Student: The target is an archaeal thioredoxin family protein: MKDIKIKVVGPQNPCKRCKATKSVVEEAVHQHFTSAQQEHITITHVDVSAPETIEAYGLLDTPAVVINDTIVSEGEIPKTDYIKRKLLEFHE

The starting antibody Fv, numbered sequentially along each chain, is: VH: EVQLQESGTELVKPGASVKISCKASGYTFTSQPVHWVKQRPEQGLEWIGYIDEQSGEAKYNEKFKVKATLTADQSSSTAYMQLNSLTSEDSAVYFCKRRDSKNPSVEYWGQGTTLTVSS VL: DIELTQSPSSLSASLGGKVTITCKASQDIHKIIGWYQHKPGKGPRLLIHYASSLQPGIPSRFRGSGSGRDYSFSISNLEGGDIATYYCLQGFDGSTFGGGTKLEIK

Modelled complex:
Amino acid sequence: MKDIKIKVVGPQNPCKRCKATKSVVEEAVHQHFTSAQQEHITITHVDVSAPETIEAYGLLDTPAVVINDTIVSEGEIPKTDYIKRKLLEFHE
Amino acid sequence: EVQLQESGTELVKPGASVKISCKASGYTFTSQPVHWVKQRPEQGLEWIGYIDEQSGEAKYNEKFKVKATLTADQSSSTAYMQLNSLTSEDSAVYFCKRRDSKNPSVEYWGQGTTLTVSS
Amino acid sequence: DIELTQSPSSLSASLGGKVTITCKASQDIHKIIGWYQHKPGKGPRLLIHYASSLQPGIPSRFRGSGSGRDYSFSISNLEGGDIATYYCLQGFDGSTFGGGTKLEIK
Repeated sequence: MKDIKIKVVGPQNPCKRCKATKSVVEEAVHQHFTSAQQEHITITHVDVSAPETIEAYGLLDTPAVVINDTIVSEGEIPKTDYIKRKLLEFHE
Repeated sequence: EVQLQESGTELVKPGASVKISCKASGYTFTSQPVHWVKQRPEQGLEWIGYIDEQSGEAKYNEKFKVKATLTADQSSSTAYMQLNSLTSEDSAVYFCKRRDSKNPSVEYWGQGTTLTVSS
Repeated sequence: DIELTQSPSSLSASLGGKVTITCKASQDIHKIIGWYQHKPGKGPRLLIHYASSLQPGIPSRFRGSGSGRDYSFSISNLEGGDIATYYCLQGFDGSTFGGGTKLEIK
């Protein structure tokens, strides 16, 4: 299984919607992948104001979800099933 | 060169429906969604929602959840927005937007579709 | 929801001059704000992101500044090609556009 890097992007002190978004991502990973598969999946909170984030993504509407540098969701809390489907596309 | 080409200007009667298209050309397939934006002169710009053309999943601004239906045809690289039960409040310019597949900080916008709902 | 109050709603200025447009947010948006230019018949163009960072290819006579709730956008050495409507957009919590500023050059 190839490594999957999931970034939940928002302010360094996450807002309510950013925390909810991280929970959605965690639920999608924990409910749909085995413990062995989860060792290849990282979920990190990334500060939207970090210089490398600004350069990589430009004007990014938070909360945002980035999977292996693809911005799959921004400006809204995504549905758990949507995140699961996107993760399966990257799982290969 | 990447282009987003929207369908042409529409003049429709109240109560009708309209379907606006946004076709991408010169664009390598991507998992990044298509966003839709409504522009009225005195109301500014409002985000409507996005659609992921690969999965067919859409996410809506709550204000537009009943008004708009987003669909996509992955094989033709075309996204669609249907607007229902049209009123004069729906008279606006409608844009589609995508991020570049390799450099997501780069945005592409359609030219806009002018919708006029007249009684 | 975060509100953006963009001022003024319209401006008239001279070639070679300078204009300043402001956006005030209803709460701290941590510089997560962009500035768009929109001309009729074309799609909006992002000029500035993260309050002050120019997009590639945008001339430095376009400038952004601000922090917290208070943000400014200016255009120096105005050209006829700058006739457009300008919008701010916050991305700190969801997406909210300002009401827009229509710029005319006499």

Tutor: Every structure and effect here is computed, not measured, with effects drawn from comparisons of predicted interfaces.

Student: What does the first trial, alanine in place of light-chain Gly91 in CDR-L3, do?

Tutor: The predicted effect is negative. The added methyl packs against the target's Leu59 and Asp61, but hydrogen bonding to its Thr62 thins, and heavy-chain Pro33 and Tyr50 lose the target's Val72 and Ser73. Those losses may outweigh the new packing.

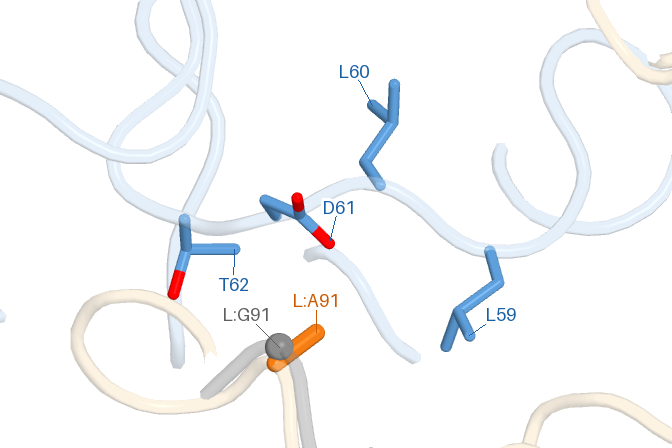
Alanine in place of light-chain Gly91 near target Leu59, Asp61 and Thr62, with the old side chain gray, the new orange and the target blue. Throughout, dashed lines are the polar contacts of just the one model drawn; the text goes by what most predictions agree on, which may be fewer bonds.

Student: And glycine in place of both heavy-chain Ser31 and light-chain Ser95?

Tutor: Strongly negative: no reliable complex is predicted. In the parent, Ser31 in CDR-H1 only grazes the target, while Ser95 in CDR-L3 hydrogen-bonds to its Asp61. Losing that bond or loosening the loops could be responsible.

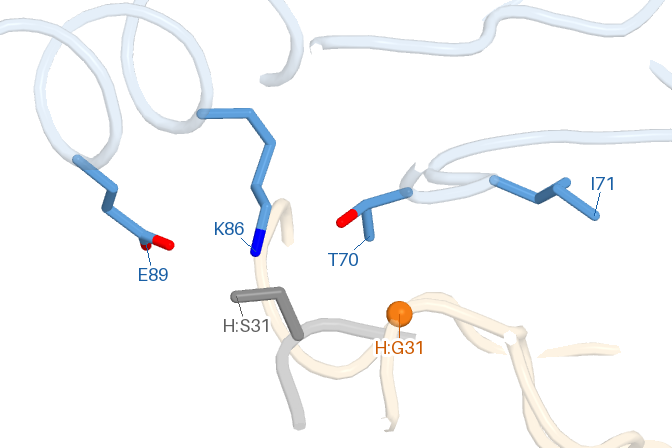
Glycine in place of heavy-chain Ser31, overlaid on the parent's pose near target Thr70 and Lys86.

Student: What about glycine in place of heavy-chain Thr30, tyrosine in place of light-chain Phe92 and arginine in place of light-chain Ser95?

Tutor: The effect is positive, and this becomes the parent. Arg95 replaces serine's hydrogen bond with a salt bridge to the target's Asp61 and reaches its Glu74 backbone, plausibly suiting this acidic patch. Tyr92 keeps the packing on target Pro11 and adds a bond from its backbone to Arg17. Position 30 makes no steady contact either way. The mutations share the credit.

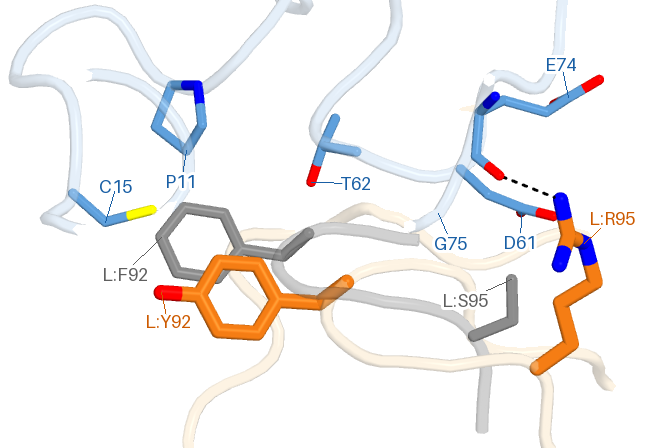
Tyrosine in place of light-chain Phe92 and arginine in place of light-chain Ser95, near target Pro11, Asp61 and Glu74.

Student: Proline in place of heavy-chain Ser105, in CDR-H3?

Tutor: That has a large negative effect, leaving the pose uncertain. Serine hydrogen-bonds to the backbone of the target's Glu55 and Ala56 and packs against its Tyr57. Proline lacks both the hydroxyl and the backbone NH, which probably matters here.

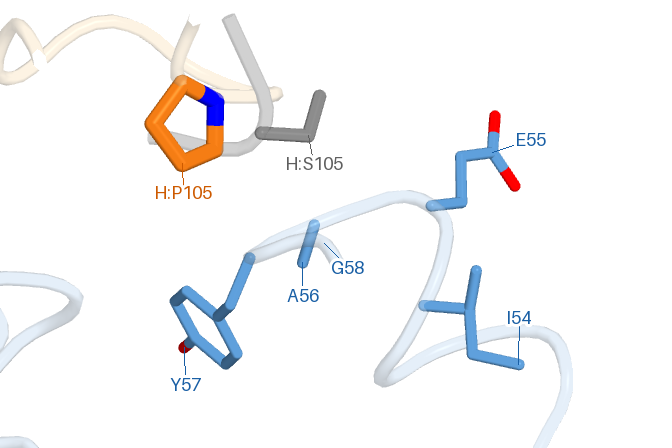
Proline in place of heavy-chain Ser105, near target Glu55, Ala56 and Tyr57.

Student: How does histidine in place of heavy-chain Gln32 fare?

Tutor: Its predicted effect is negative. This CDR-H1 glutamine bonds to the backbone of target Asp69 and Ile71 and packs on Thr70. Histidine holds only Ile71, and heavy-chain Ser105 loses contacts too. The flexible amide seems to span this stretch better than a ring.

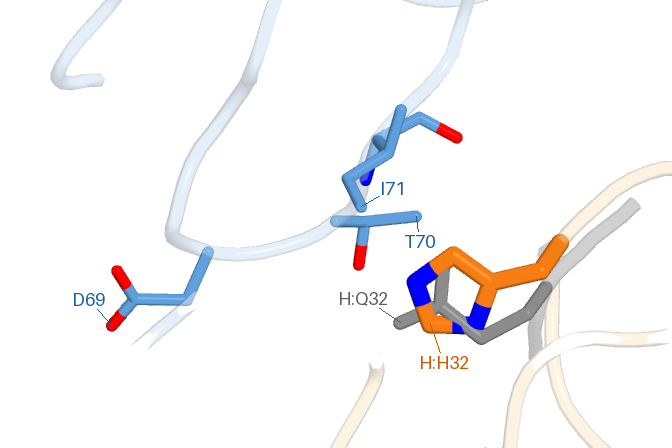
Histidine in place of heavy-chain Gln32, near target Asp69, Thr70 and Ile71.

Student: Serine in place of heavy-chain Arg99?

Tutor: The effect is heavily negative, with no dependable pose. From CDR-H3, arginine forms a salt bridge with the target's Glu74, packs on Ile71 and bonds to the backbone of Tyr57 and Leu59. Serine is presumably too short to substitute, and has no charge.

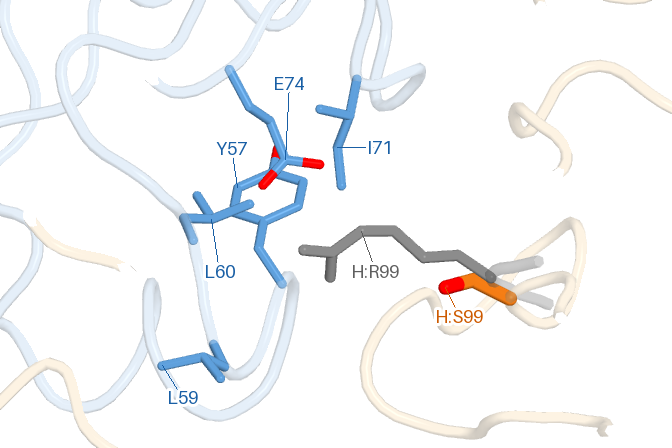
Serine in place of heavy-chain Arg99, near target Tyr57, Leu59, Ile71 and Glu74.

Student: In the light chain, what about isoleucine in place of Lys31 and histidine in place of Asp93?

Tutor: The pair has a positive effect and is carried forward. In CDR-L1, Ile31 packs on the target's Ser49, where lysine had no lasting contact. His93 trades a salt bridge with target Arg17 for packing against it, and light-chain Tyr50 gains target Val48 and Gly58. The added packing may compensate for the bridge, though neither mutation is tested alone.

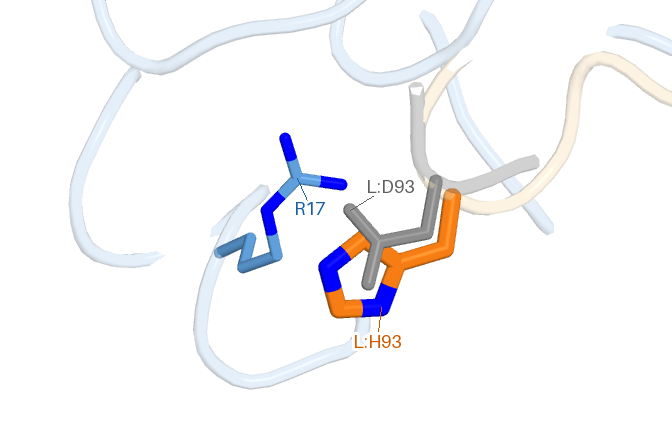
Histidine in place of light-chain Asp93, near target Arg17.

Student: Isoleucine in place of heavy-chain Pro104?

Tutor: Sharply negative, and no convincing complex emerges. Proline rests against the target's Tyr57 and Ile71. Isoleucine is also hydrophobic, so the ring's compact shape or its restraint on CDR-H3 is probably what counts.

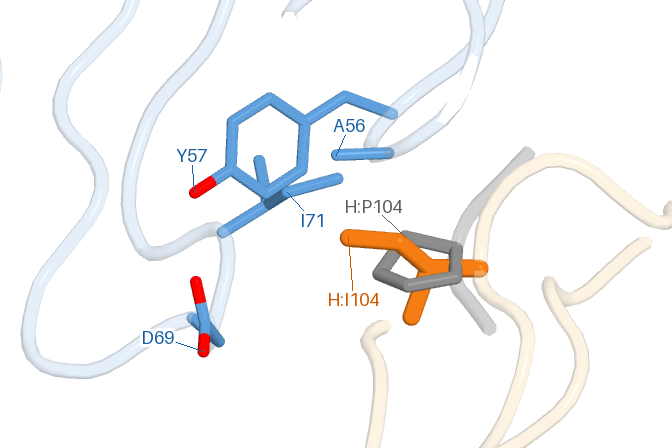
Isoleucine in place of heavy-chain Pro104, near target Tyr57 and Ile71.

Student: Take lysine in place of heavy-chain Ser31, glutamine in place of heavy-chain Arg99 and glycine in place of light-chain Ile32.

Tutor: Together they have a large negative effect. Gln99 lacks arginine's salt bridge and hydrogen bonds, Gly32 gives up packing on target Val48 and Thr62, and Lys31, like serine, only brushes the target. Heavy-chain His35 also loses target Glu74. Blame is shared, but the result fits a need for arginine at 99.

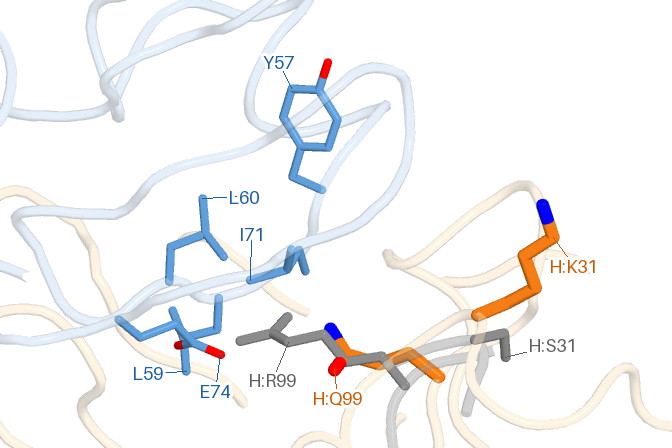
Glutamine in place of heavy-chain Arg99 and lysine in place of heavy-chain Ser31, with target Tyr57, Leu59, Ile71 and Glu74.

Student: And histidine in place of heavy-chain Tyr50, arginine in place of heavy-chain Lys59 and leucine in place of light-chain Ile32?

Tutor: The predicted effect is strongly negative. In CDR-H2, Arg59 gains a salt bridge to the target's Glu76, but the shorter His50 loses tyrosine's hydrogen bonds to Glu76 and the Glu74 backbone. Leu32 keeps target Val48 but not Thr62. The bridge apparently cannot offset the losses.

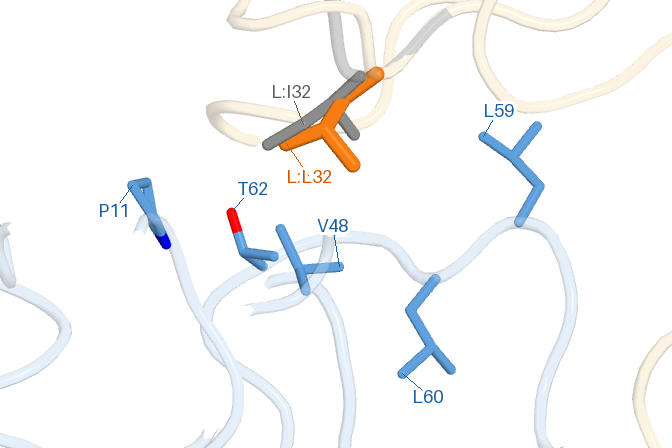
Leucine in place of light-chain Ile32, near target Val48 and Thr62.

Student: What does alanine in place of light-chain Gly91 do on the current parent?

Tutor: Here the effect is positive, and it is kept. Alanine again packs on target Leu59 and Asp61, now preserving all of glycine's bonding to Thr62. The neighbouring CDR-L3 mutations may have made the methyl easier to accommodate, though the contacts don't fully explain the reversal.

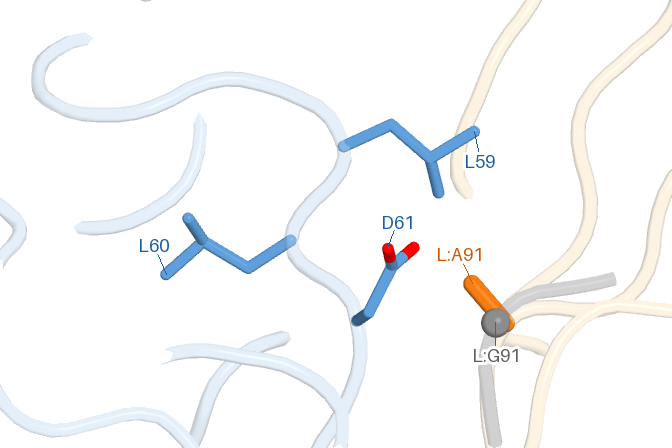
Alanine in place of light-chain Gly91, near target Leu59, Leu60 and Asp61.

Student: Leucine in place of heavy-chain Pro33, in CDR-H1?

Tutor: A large positive effect makes this the new parent. Proline only skims the target's Ile71, whereas leucine lies along strand residues Val72, Ser73 and Glu74. The longer hydrophobic side chain probably fills a gap.

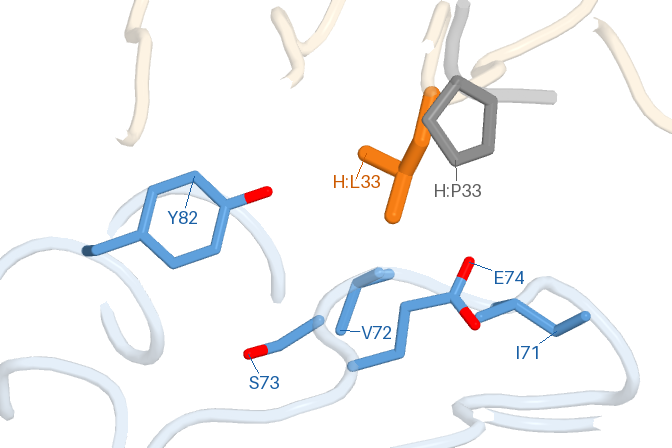
Leucine in place of heavy-chain Pro33, near target Val72, Ser73 and Glu74.

Student: Serine in place of heavy-chain Gln54?

Tutor: The effect is about neutral, so the parent stays. This CDR-H2 position swaps packing on the target's Glu89 for hydrogen bonds to Lys86 and Glu89, while heavy-chain Tyr50 and Lys59 lose target Glu76. Gains and losses seem to cancel.

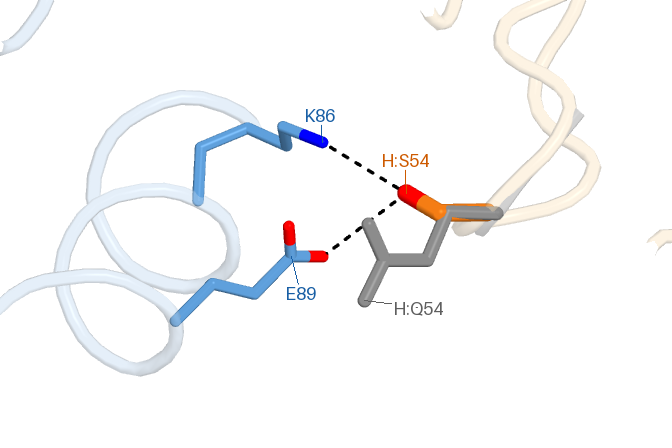
Serine in place of heavy-chain Gln54, near target Lys86 and Glu89.

Student: Threonine in place of light-chain Ile32, with asparagine in place of light-chain His49?

Tutor: Their effect is very negative. Threonine loses isoleucine's packing on target Pro11 and Val48. In the framework, Asn49 gains a bond to the target's Leu59 backbone but loses Ile54. Smaller polar residues probably cover this hydrophobic surface poorly.

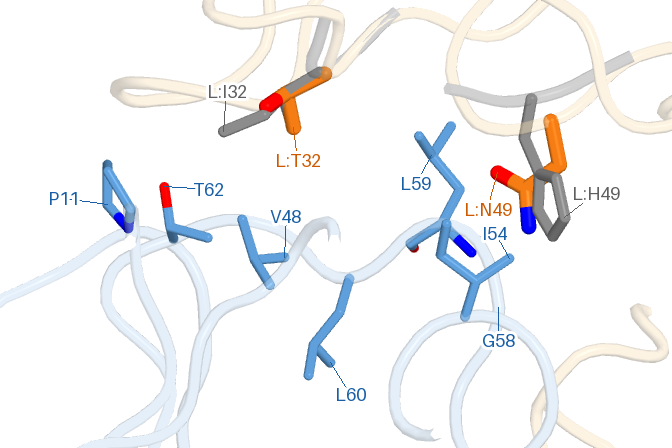
Threonine in place of light-chain Ile32 and asparagine in place of light-chain His49, near target Pro11, Val48, Ile54 and Leu59.

Student: And serine in place of heavy-chain Lys59?

Tutor: The predicted effect is negligible, and lysine stays. Packing on the target's Glu76 gives way to a hydrogen bond with it, suggesting that positive charge is dispensable here.

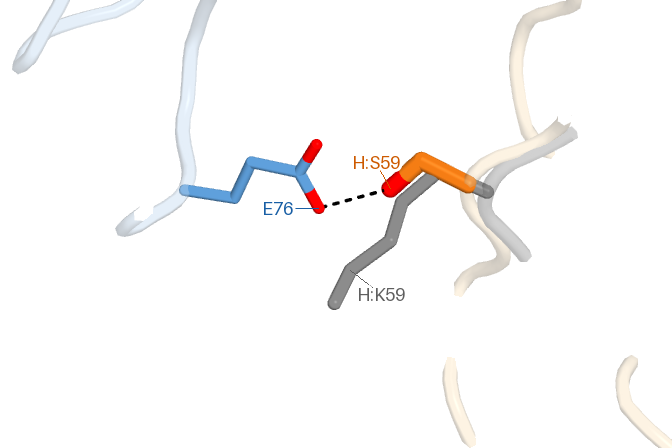
Serine in place of heavy-chain Lys59, near target Glu76.

Student: Which design is best overall?

Tutor: The parent that gained heavy-chain Leu33, whose predicted interface is confident and far better than the start's. It also carries heavy-chain Gly30 and light-chain Ile31, Ala91, Tyr92, His93 and Arg95: VH: EVQLQESGTELVKPGASVKISCKASGYTFGSQLVHWVKQRPEQGLEWIGYIDEQSGEAKYNEKFKVKATLTADQSSSTAYMQLNSLTSEDSAVYFCKRRDSKNPSVEYWGQGTTLTVSS VL: DIELTQSPSSLSASLGGKVTITCKASQDIHIIIGWYQHKPGKGPRLLIHYASSLQPGIPSRFRGSGSGRDYSFSISNLEGGDIATYYCLQAYHGRTFGGGTKLEIK

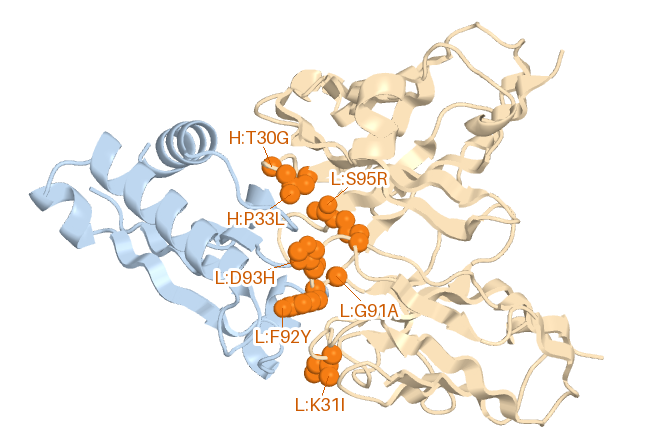
The final complex, with the target pale blue, the binder pale orange and side chains that differ from the start as orange spheres.

Student: What does this target want from a binder?

Tutor: The predictions favor long, positive side chains facing its Glu74 and Asp61, as heavy-chain Arg99 and light-chain Arg95 provide. They favor hydrophobic packing from heavy-chain Leu33 along the target's Val72 strand and Pro104 against its Tyr57 and Ile71, and from light-chain Ile32 on its Pro11 and Val48. Heavy-chain Gln32 and Ser105 supply polar groups for the target's backbone, and light-chain Ala91 helps only in the right surroundings.

Heavy-chain positions 54 and 59 tolerate serine. Avoid shortening heavy-chain Arg99, replacing Pro104 with isoleucine or putting proline at 105. On weaker evidence from combined mutations, keep heavy-chain Tyr50 and light-chain Ile32 and His49.